# Antibody side chains at the surface of a DsrE/DsrF-like protein

The target is a DsrE/DsrF-like family protein from Clostridiales Family XVII. Incertae Sedis.

Target sequence: MVLRNIVNLMHEMPDLFIELVVHGAGLSLAVATETTLKDEIADLQDKGVTIAVCQNTMQAQNLTASDLLPGMTMVRAGIAEIVRRQQEGFSYVKP

Starting antibody Fv, numbered sequentially along each chain: VH: QVQLVQSGAEVKKPGASVKVSCKASGYTFLNSKINWVRQATGQGLEWMGWMNPYTGKTGYAQKFQGRVTMTRNTSISTAYMELSSLRSEDTAVYYCARIDLTATPRLPRAMDVWGQGTTVTVSS VL: QSVLTQPPSVSAAPGQKVTISCSGSSSNIGRLYVYWYQQLPGTAPKLLIYSNNYRASGIPDRFSGSKSGTSATLGITGLQTGDEADYYCGTFDPDDNKRWVFGGGTKLTVL

Folding the sequences together gives this model.
Amino acid sequence: MVLRNIVNLMHEMPDLFIELVVHGAGLSLAVATETTLKDEIADLQDKGVTIAVCQNTMQAQNLTASDLLPGMTMVRAGIAEIVRRQQEGFSYVKP
Amino acid sequence: QVQLVQSGAEVKKPGASVKVSCKASGYTFLNSKINWVRQATGQGLEWMGWMNPYTGKTGYAQKFQGRVTMTRNTSISTAYMELSSLRSEDTAVYYCARIDLTATPRLPRAMDVWGQGTTVTVSS
Amino acid sequence: QSVLTQPPSVSAAPGQKVTISCSGSSSNIGRLYVYWYQQLPGTAPKLLIYSNNYRASGIPDRFSGSKSGTSATLGITGLQTGDEADYYCGTFDPDDNKRWVFGGGTKLTVL
């Protein structure tokens, strides 16, 4: 389970900056009416995980920010966000 | 302008309860979580707990478990902290502070905006 | 009594530099990020340094943070009388009931 892996990572390496980039088919995790994981996502946010949502995917699915769970960071393209963070020294882990 | 504005000073007798309010403005209240921190006169900062305005979920420091309740009213963007069974040791300035959930990955764990503080005096 | 130990006070003359230490253990500073808050007299605390060594918005570069092992240090150069304040280190733990722990605070006097 993707979210369990993030919690395990935080337990083992608690001083990491963690950004969960939601794009493509994964966007449904962040859509308030579709997600089954709203409490788990809120728990990650409470623990300091940033949830970044791909705006290009939102546009393709006719979604706006009001359709999403609160506390989301908007990024234009999810793939570009992943590249930018790696250029800043982040490690990429596909969950 | 992002700000947190707290309710006014309170004077209470031992054994009473106090409820301090913290009204958010200039940002989306549900995009944050609220922490409560107190400071007795001439003393350091003491973390009391956190509350997530979206879920209502809380976490309390062990010292305050059983005496503190943190709540909110989302329609007026206001957080509350209630401390019961007051003692003279509870005399302090009580602060609310936010963590912005939409901030960059490096900042989300920081309390970046603080309320002005609410003085609570417990005396007989 | 705080699990993060700071000297109760430090002092230096205007224009000089000072360091403020924050000593902890492997269970806190050794594995968690360190934050620094400035509290000017009669005011609420203000975020100064986050995540060990990043300055908050609007904080001049004469303020710096570092961490080594189980200790963290706040450095202030070019001291000004306006820097006279209490300084607190703190840690964030993902554990719901231990989220924030603060040091006991250090009073900086600029003589």
């Amino acid at each position: 389970m993707v979210l369990r892996n993030i919690v395990n990572l935080m337990h083992e390496m608690p001083d990491l900056f963690i950004e969960l980039v939601v794009h493509g088919a994964g966007l449904s995790l962040a859509v308030a009416t579709e997600t089954t994981l709203k409490d788990e996502i809120a728990d990650l946010q409470d623990k300091g995980v940033t949830i970044a949502v791909c705006q290009n995917t939102m546009q393709a699915q006719n979604l706006t920010a009001s359709d999403l769970l609160p506390g989301m960071t908007m990024v234009r393209a999810g793939i570009a966000e992943i590249v930018r963070r790696q250029q800043e020294g982040f490690s990429y882990v596909k969950p | 302008q992002v700000q947190l504005v707290q309710s006014g000073a309170e004077v209470k007798k031992p054994g009473a309860s106090v409820k301090v309010s913290c009204k958010a403005s200039g940002y989306t209240f549900l995009n944050s979580k609220i922490n409560w921190v107190r400071q007795a006169t001439g003393q350091g900062l003491e973390w009391m707990g956190w509350m997530n305005p979206y879920t209502g979920k809380t976490g309390y420091a062990q010292k305050f478990q059983g005496r503190v309740t943190m709540t909110r009213n989302t329609s007026i963007s206001t957080a509350y902290m209630e401390l019961s069974s007051l003692r003279s040791e509870d005399t302090a300035v009580y602060y609310c502070a936010r963590i912005d959930l939409t901030a960059t990955p490096r900042l989300p764990r920081a309390m970046d905006v603080w309320g002005q503080g609410t003085t609570v005096t417990v005396s007989s | 009594q705080s699990v993060l130990t700071q000297p109760p006070s430090v002092s230096a003359a205007p224009g000089q530099k000072v360091t403020i230490s924050c000593s902890g253990s492997s269970s806190n500073i050794g594995r968690l990020y360190v934050y620094w808050y400035q509290q000017l007299p009669g005011t609420a605390p203000k975020l100064l340094i986050y995540s060990n060594n990043y300055r908050a918005s609007g904080i001049p570069d004469r303020f710096s943070g570092s961490k080594s092992g189980t200790s963290a240090t706040l450095g202030i150069t070019g001291l000004q009388t306006g820097d006279e304040a209490d300084y607190y280190c703190g840690t964030f733990d993902p554990d719901d009931n231990k989220r924030w722990v603060f040091g006991g605070g250090t009073k900086l006097t600029v003589l």

Every structure and every effect on binding described here is a computer prediction, not a measurement.

## The heavy-chain loops

The first mutant carries heavy-chain Y54I, in CDR-H2, and comes out far behind the starting design in the prediction. The tyrosine lies against L69 and P70 in a target loop, whereas the isoleucine mutant cannot be placed reliably on the target. A flat ring probably covers that proline better than a shorter, branched side chain. The starting design remains the parent, the best design so far and the one that receives the next swap.

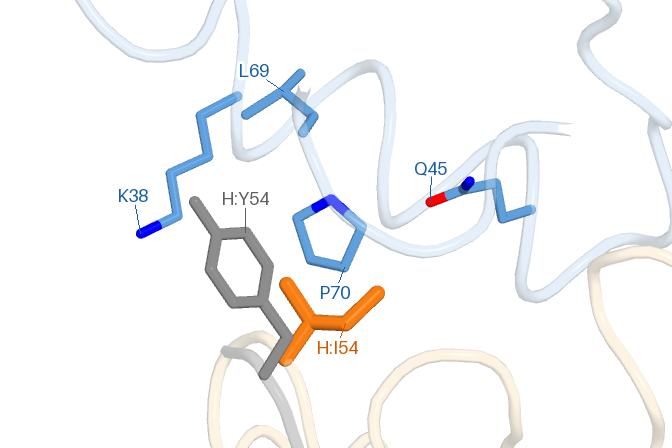
Heavy-chain Y54I beside target K38, Q45, L69 and P70, with the old side chain in gray, the new one in orange and target residues in blue. Each close-up shows one of several predicted models, with close polar atoms joined by dashes; some don't hold up in repeat predictions, and the text doesn't count them.

Heavy-chain P105A, in CDR-H3, is predicted to be neutral. Proline touches target E19, R85 and F90, while the smaller alanine reaches only F90. Nearby, heavy-chain L101 picks up a contact with target G71, which may offset the loss. With no clear gain, the parent keeps its proline.

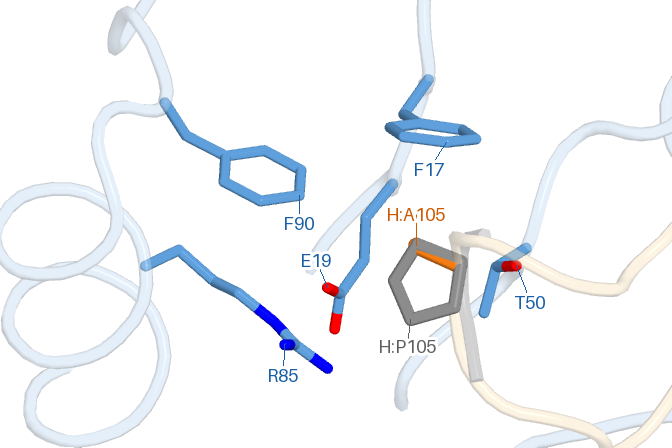
Heavy-chain P105A with target E19, R85 and F90.

In the same loop, heavy-chain T102G makes the antibody less likely to bind, by the model. Threonine rests against target G71 and M72, and its backbone forms a hydrogen bond with target T73. The glycine mutant has no dependable bound structure. Removing the side chain probably costs both packing and the stiffness that keeps this backbone aligned.

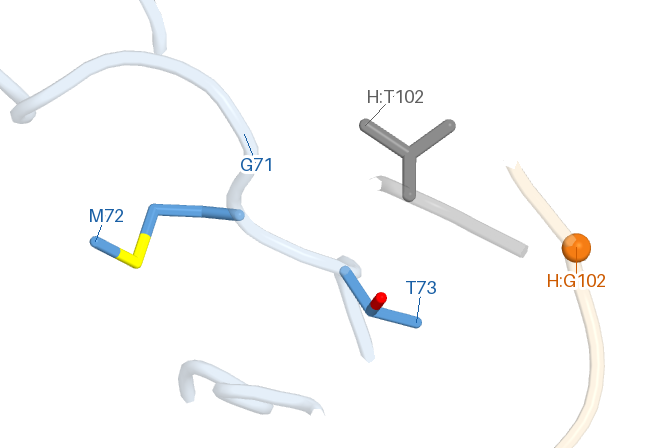
Heavy-chain T102G, overlaid on the parent's pose, with target G71, M72 and T73.

Heavy-chain Y54F comes out level with the parent in the prediction. Phenylalanine preserves the CDR-H2 contacts with target L69 and P70 and adds K38, while heavy-chain L101 again reaches target G71. Set beside the isoleucine result, this suggests that the ring matters and its hydroxyl is dispensable. The swap is not carried forward.

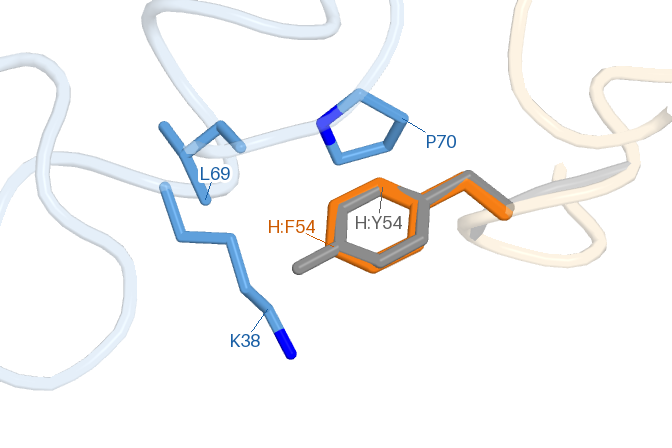
Heavy-chain Y54F next to target K38, L69 and P70.

In CDR-H1, heavy-chain N31L is predicted to be strongly deleterious. Asparagine sits against target G71 and hydrogen-bonds to its backbone; with leucine, the model finds no convincing binding arrangement. Leucine is similar in size but has no polar group on its side chain, so it may cover the target backbone without satisfying it.

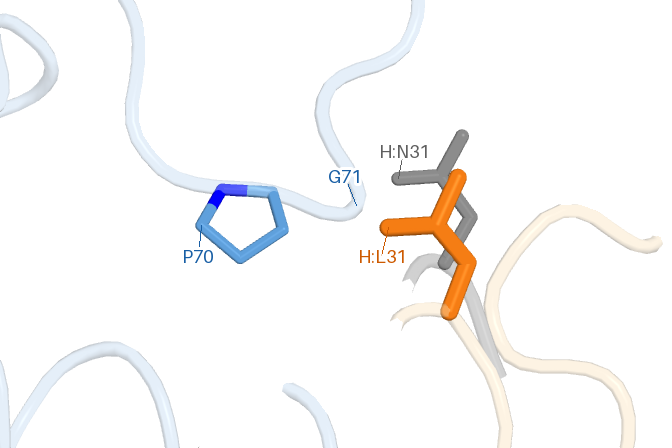
Heavy-chain N31L beside target P70 and G71.

The CDR-H3 swap heavy-chain R109K leaves the antibody about as likely to bind, by the model. Arginine touches target G48 and donates a hydrogen bond to the backbone of target P14. Lysine keeps the positive charge and the G48 contact but loses the bond, which therefore seems to contribute little. The parent stays as it is.

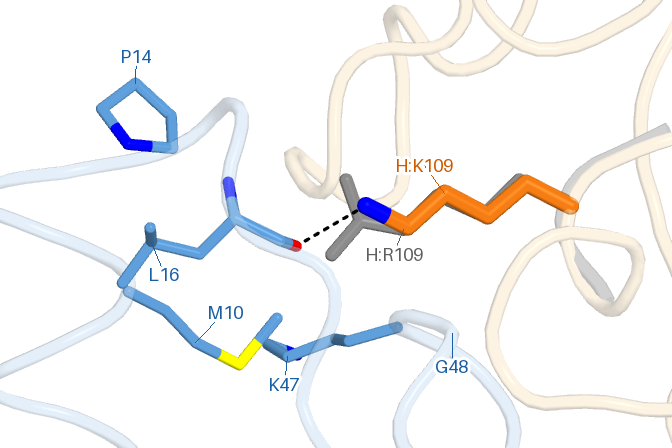
Heavy-chain R109K among target P14, L16, K47 and G48.

## Around the target's F17 and G71 loops

Light-chain Y33F, in CDR-L1, comes out ahead in the prediction. Both rings lie across target D15, L16 and F17, but phenylalanine gives up the tyrosine's hydrogen bond to the D15 backbone. Elsewhere, light-chain P94 gains a contact with target P14. A hydroxyl must shed water to enter an interface, and this one's bond may not repay that cost. The mutant becomes the parent.

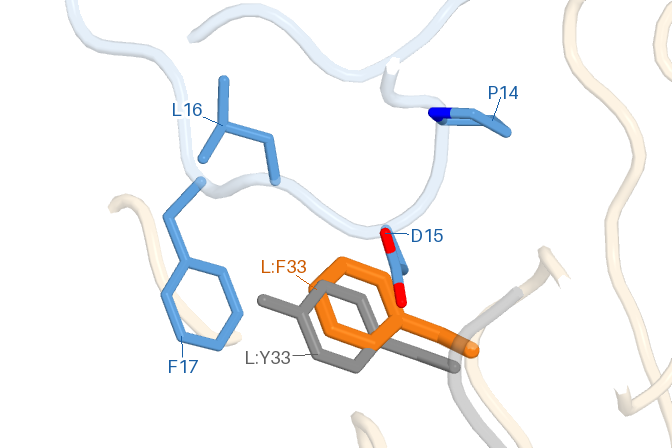
Light-chain Y33F against target P14, D15, L16 and F17.

On this parent, heavy-chain N31P is predicted to be deleterious. Proline touches target P70 in place of G71, and the hydrogen bond to the G71 backbone disappears. Heavy-chain L30 also loses its hold on P70, although heavy-chain K57 now meets target D39. Neither proline nor leucine can supply the asparagine's side-chain hydrogen bond, a plausible reason that both fall behind.

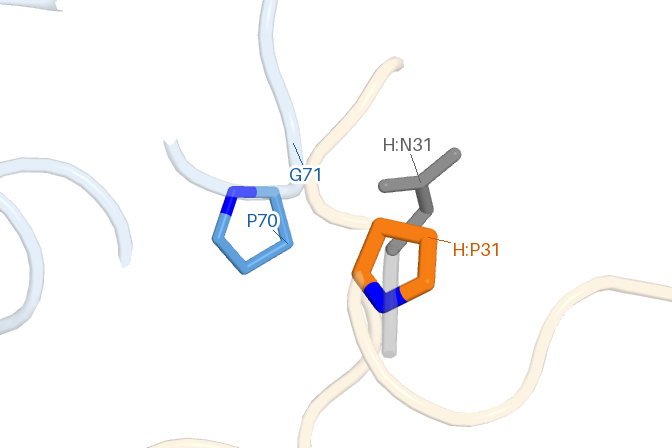
Heavy-chain N31P with target P70 and G71.

With heavy-chain L101Q, in CDR-H3, the antibody is much less likely to bind, by the model. Leucine leans on Q45 in a target helix, and the glutamine mutant yields no trustworthy complex. A polar target residue does not always call for a polar partner. Q45 also has methylene groups and a flat amide face, which a hydrophobic side chain may cover more favorably.

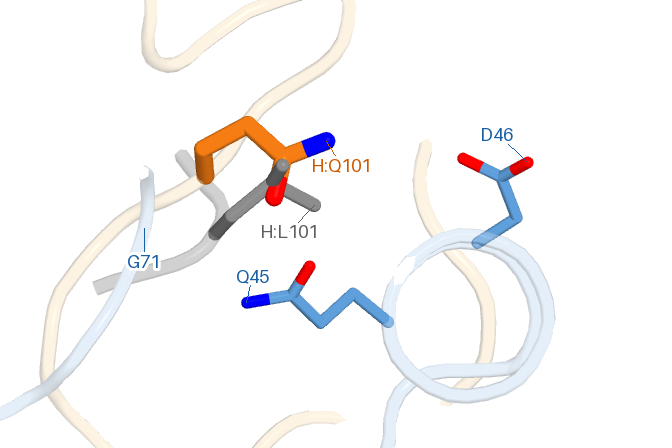
Heavy-chain L101Q near target Q45, D46 and G71.

Light-chain S51Y, in CDR-L2, falls behind the parent in the prediction. The large ring reaches only target F17, which serine already touches. Farther away, heavy-chain P108 parts from target G48 and light-chain P94 from target P14, while heavy-chain R109 gains packing and a hydrogen bond with target T50. These scattered changes suggest that the added bulk nudges the antibody out of its preferred position.

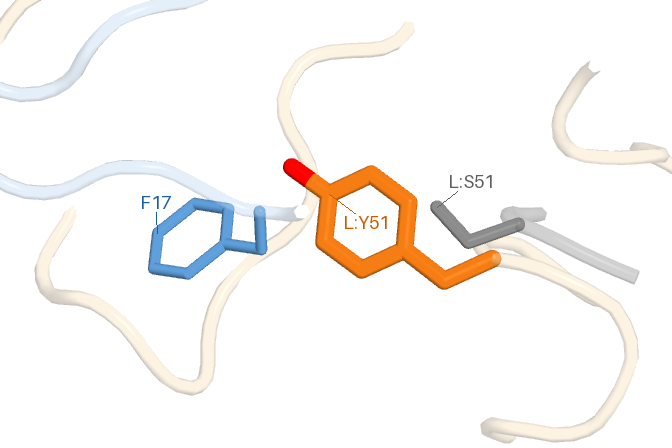
Light-chain S51Y beside target F17.

## CDR-H3 side chains and backbone

Heavy-chain R106W is predicted to be deleterious. Arginine contacts target F17 and forms a salt bridge with E88, despite lying close to the target's positively charged R85. Tryptophan removes that repulsion and spreads over F17, R85, E88 and F90, but cannot form the salt bridge. The charge pair appears to be worth more than the broader contact, and arginine stays.

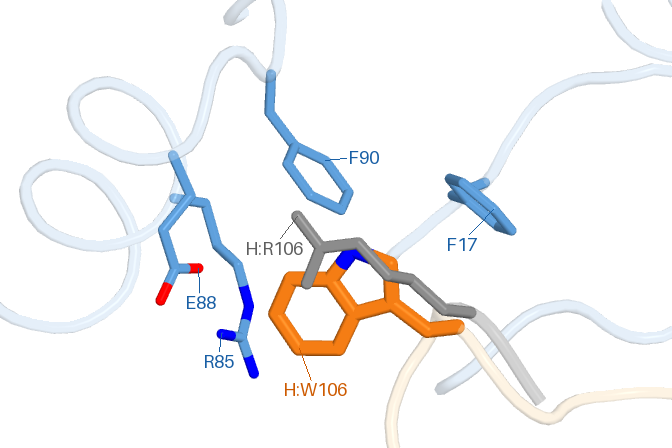
Heavy-chain R106W among target F17, R85, E88 and F90.

The prediction puts heavy-chain T102V far behind the parent. Threonine's contacts with target G71, M72 and T73 give way to an uncertain placement of the antibody. Valine has nearly the same shape and could in principle make the same backbone hydrogen bond, so the contacts alone do not explain the drop. The hydroxyl may help to shape the loop or keep it solvated.

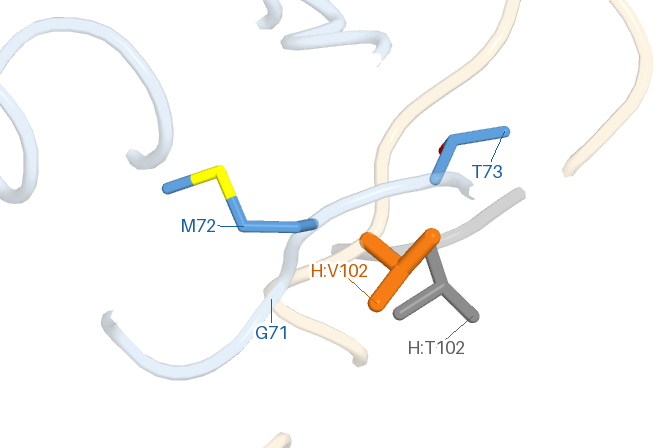
Heavy-chain T102V alongside target G71, M72 and T73.

Heavy-chain T102G, now made on the parent carrying light-chain F33, is predicted to be strongly deleterious. Once more the model cannot settle on a complex without the threonine that lines target G71 through T73. Glycine loses in both backgrounds and valine is no substitute, which suggests that the site needs threonine's combination of shape and polarity.

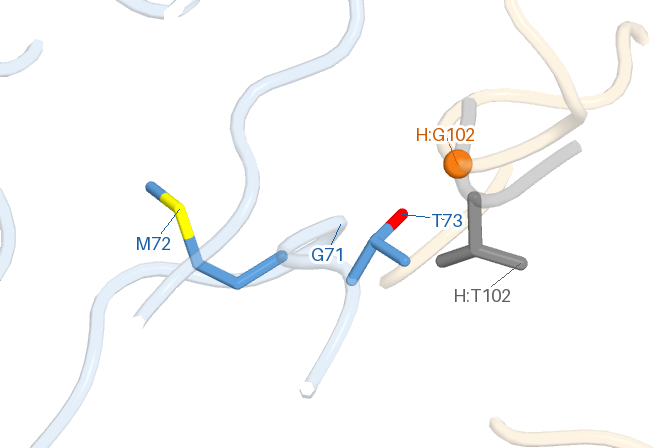
Heavy-chain T102G alongside target G71, M72 and T73.

## The light-chain loops and the target helix around D46

Light-chain K98R, in CDR-L3, is neutral in the prediction. Lysine forms a salt bridge with target D43 and lies against D46 and K47. Arginine retains all of this and adds a salt bridge to D46, but also brings its charge close to that of target K47. Attraction and repulsion may cancel, and the parent keeps lysine.

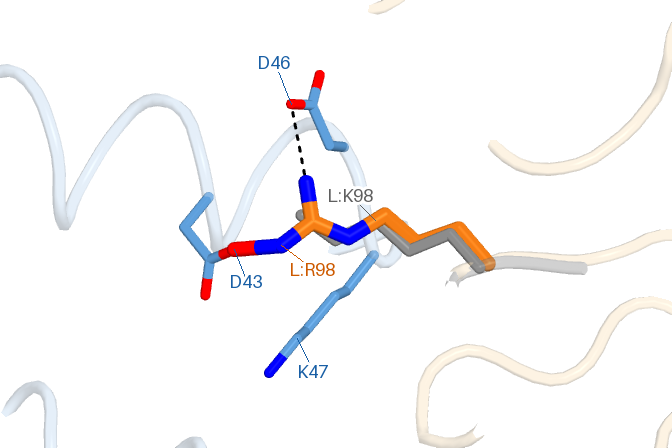
Light-chain K98R facing target D43, D46 and K47.

By the model, light-chain S51W makes binding far less likely. Serine fits beside target F17, whereas the tryptophan mutant has no well-defined position on the target. Tyrosine is unfavorable here and the larger tryptophan more so, as would be expected if this part of CDR-L2 has little spare room.

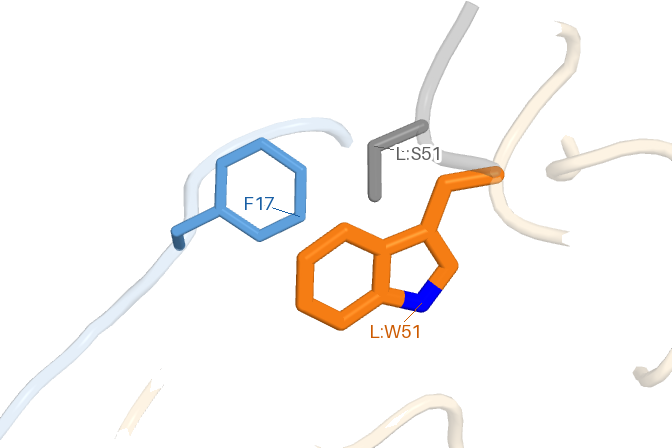
Light-chain S51W next to target F17.

Heavy-chain P108A, in CDR-H3, is predicted to be beneficial. Proline and alanine both touch target G48, just past the helix, and light-chain P94 loses its contact with target P14. The contacts therefore do not account for the gain. One possibility is that removing the proline ring lets the loop backbone relax. This mutant, which also carries light-chain Y33F, becomes the parent.

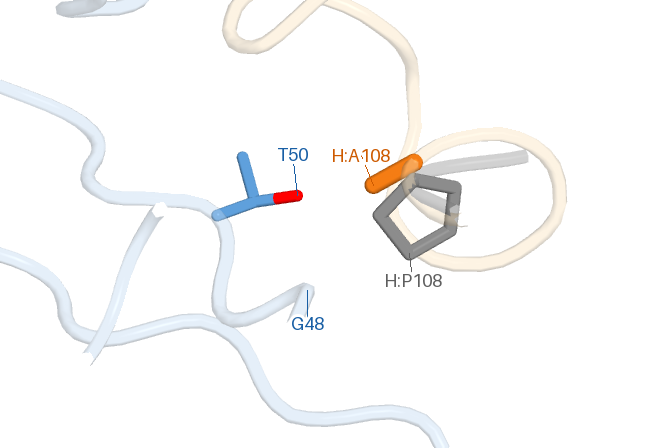
Heavy-chain P108A near target G48 and T50.

Light-chain D95F, in CDR-L3, comes out even with this parent in the prediction. Aspartate touches and hydrogen-bonds to target H11 and forms a salt bridge with K47. Phenylalanine instead covers target V7, M10, H11 and K47. Heavy-chain A108 slips away from target G48, and light-chain K98 stops packing against target K47 while their like charges sit close. The new hydrophobic contact seems only to balance these losses, so aspartate is retained.

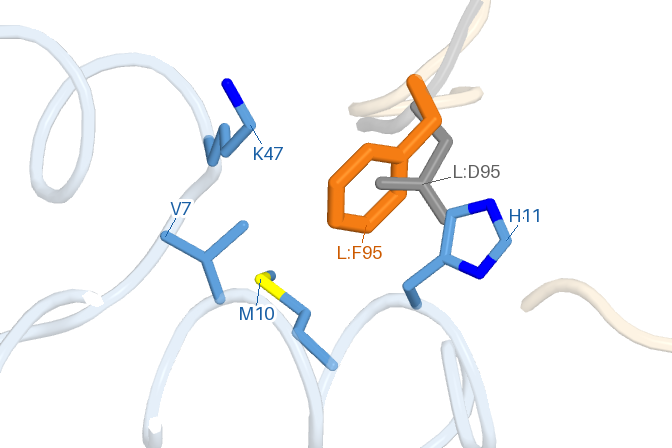
Light-chain D95F with target V7, M10, H11 and K47.

Heavy-chain L101F makes the antibody more likely to bind, by the model. Phenylalanine keeps leucine's contact with target Q45 and extends to G71, spanning helix and loop. Heavy-chain W50 gains a contact with target D46, while heavy-chain A108 loses its contact with G48. Together with the glutamine result, this points to a site that favors a nonpolar side chain and has room for a ring. The swap is kept.

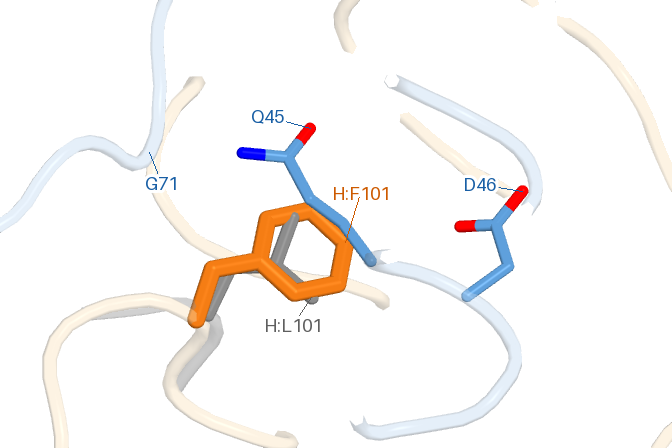
Heavy-chain L101F beside target Q45, D46 and G71.

## The whole interface

The best design of the series combines light-chain Y33F with heavy-chain P108A and L101F. It comes out far ahead of the starting design in the prediction, and its interface is modelled with confidence.

Final sequence: VH: QVQLVQSGAEVKKPGASVKVSCKASGYTFLNSKINWVRQATGQGLEWMGWMNPYTGKTGYAQKFQGRVTMTRNTSISTAYMELSSLRSEDTAVYYCARIDFTATPRLARAMDVWGQGTTVTVSS VL: QSVLTQPPSVSAAPGQKVTISCSGSSSNIGRLFVYWYQQLPGTAPKLLIYSNNYRASGIPDRFSGSKSGTSATLGITGLQTGDEADYYCGTFDPDDNKRWVFGGGTKLTVL

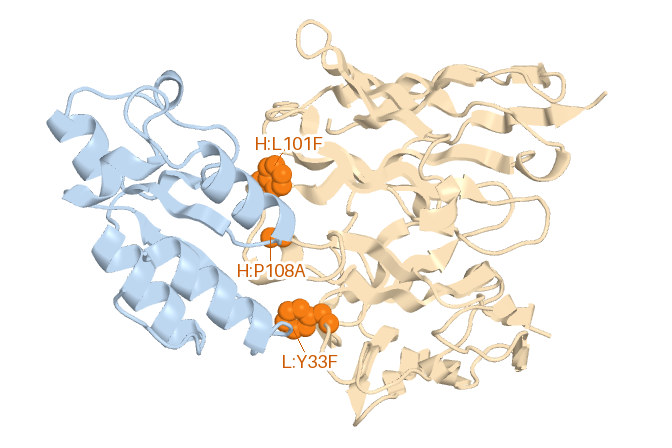
The final complex, with the target in pale blue, the antibody in pale orange and the side chains that differ from the start as orange spheres.

Along the target's L69 to T73 stretch, the predictions favor an aromatic ring at heavy-chain 54, asparagine at heavy-chain 31 to bond with the G71 backbone, and threonine at heavy-chain 102. Phenylalanine at heavy-chain 101 links this stretch to target Q45. These positions appear to carry much of the interface, since a single swap at any of them can cause a large predicted loss.

Around target F17, the model prefers phenylalanine to tyrosine at light-chain 33, a small residue at light-chain 51, and arginine at heavy-chain 106 to pair with target E88. It also prefers alanine to proline at heavy-chain 108. Heavy-chain 105 and 109 and light-chain 95 and 98 look more tolerant, though each is judged from only one swap.

The predictions argue against bulky rings at light-chain 51 and, on the heavy chain, against nonpolar replacements at 31 or 102, glycine at 102, glutamine at 101, losing the ring at 54, and trading the salt bridge at 106 for a wider contact surface.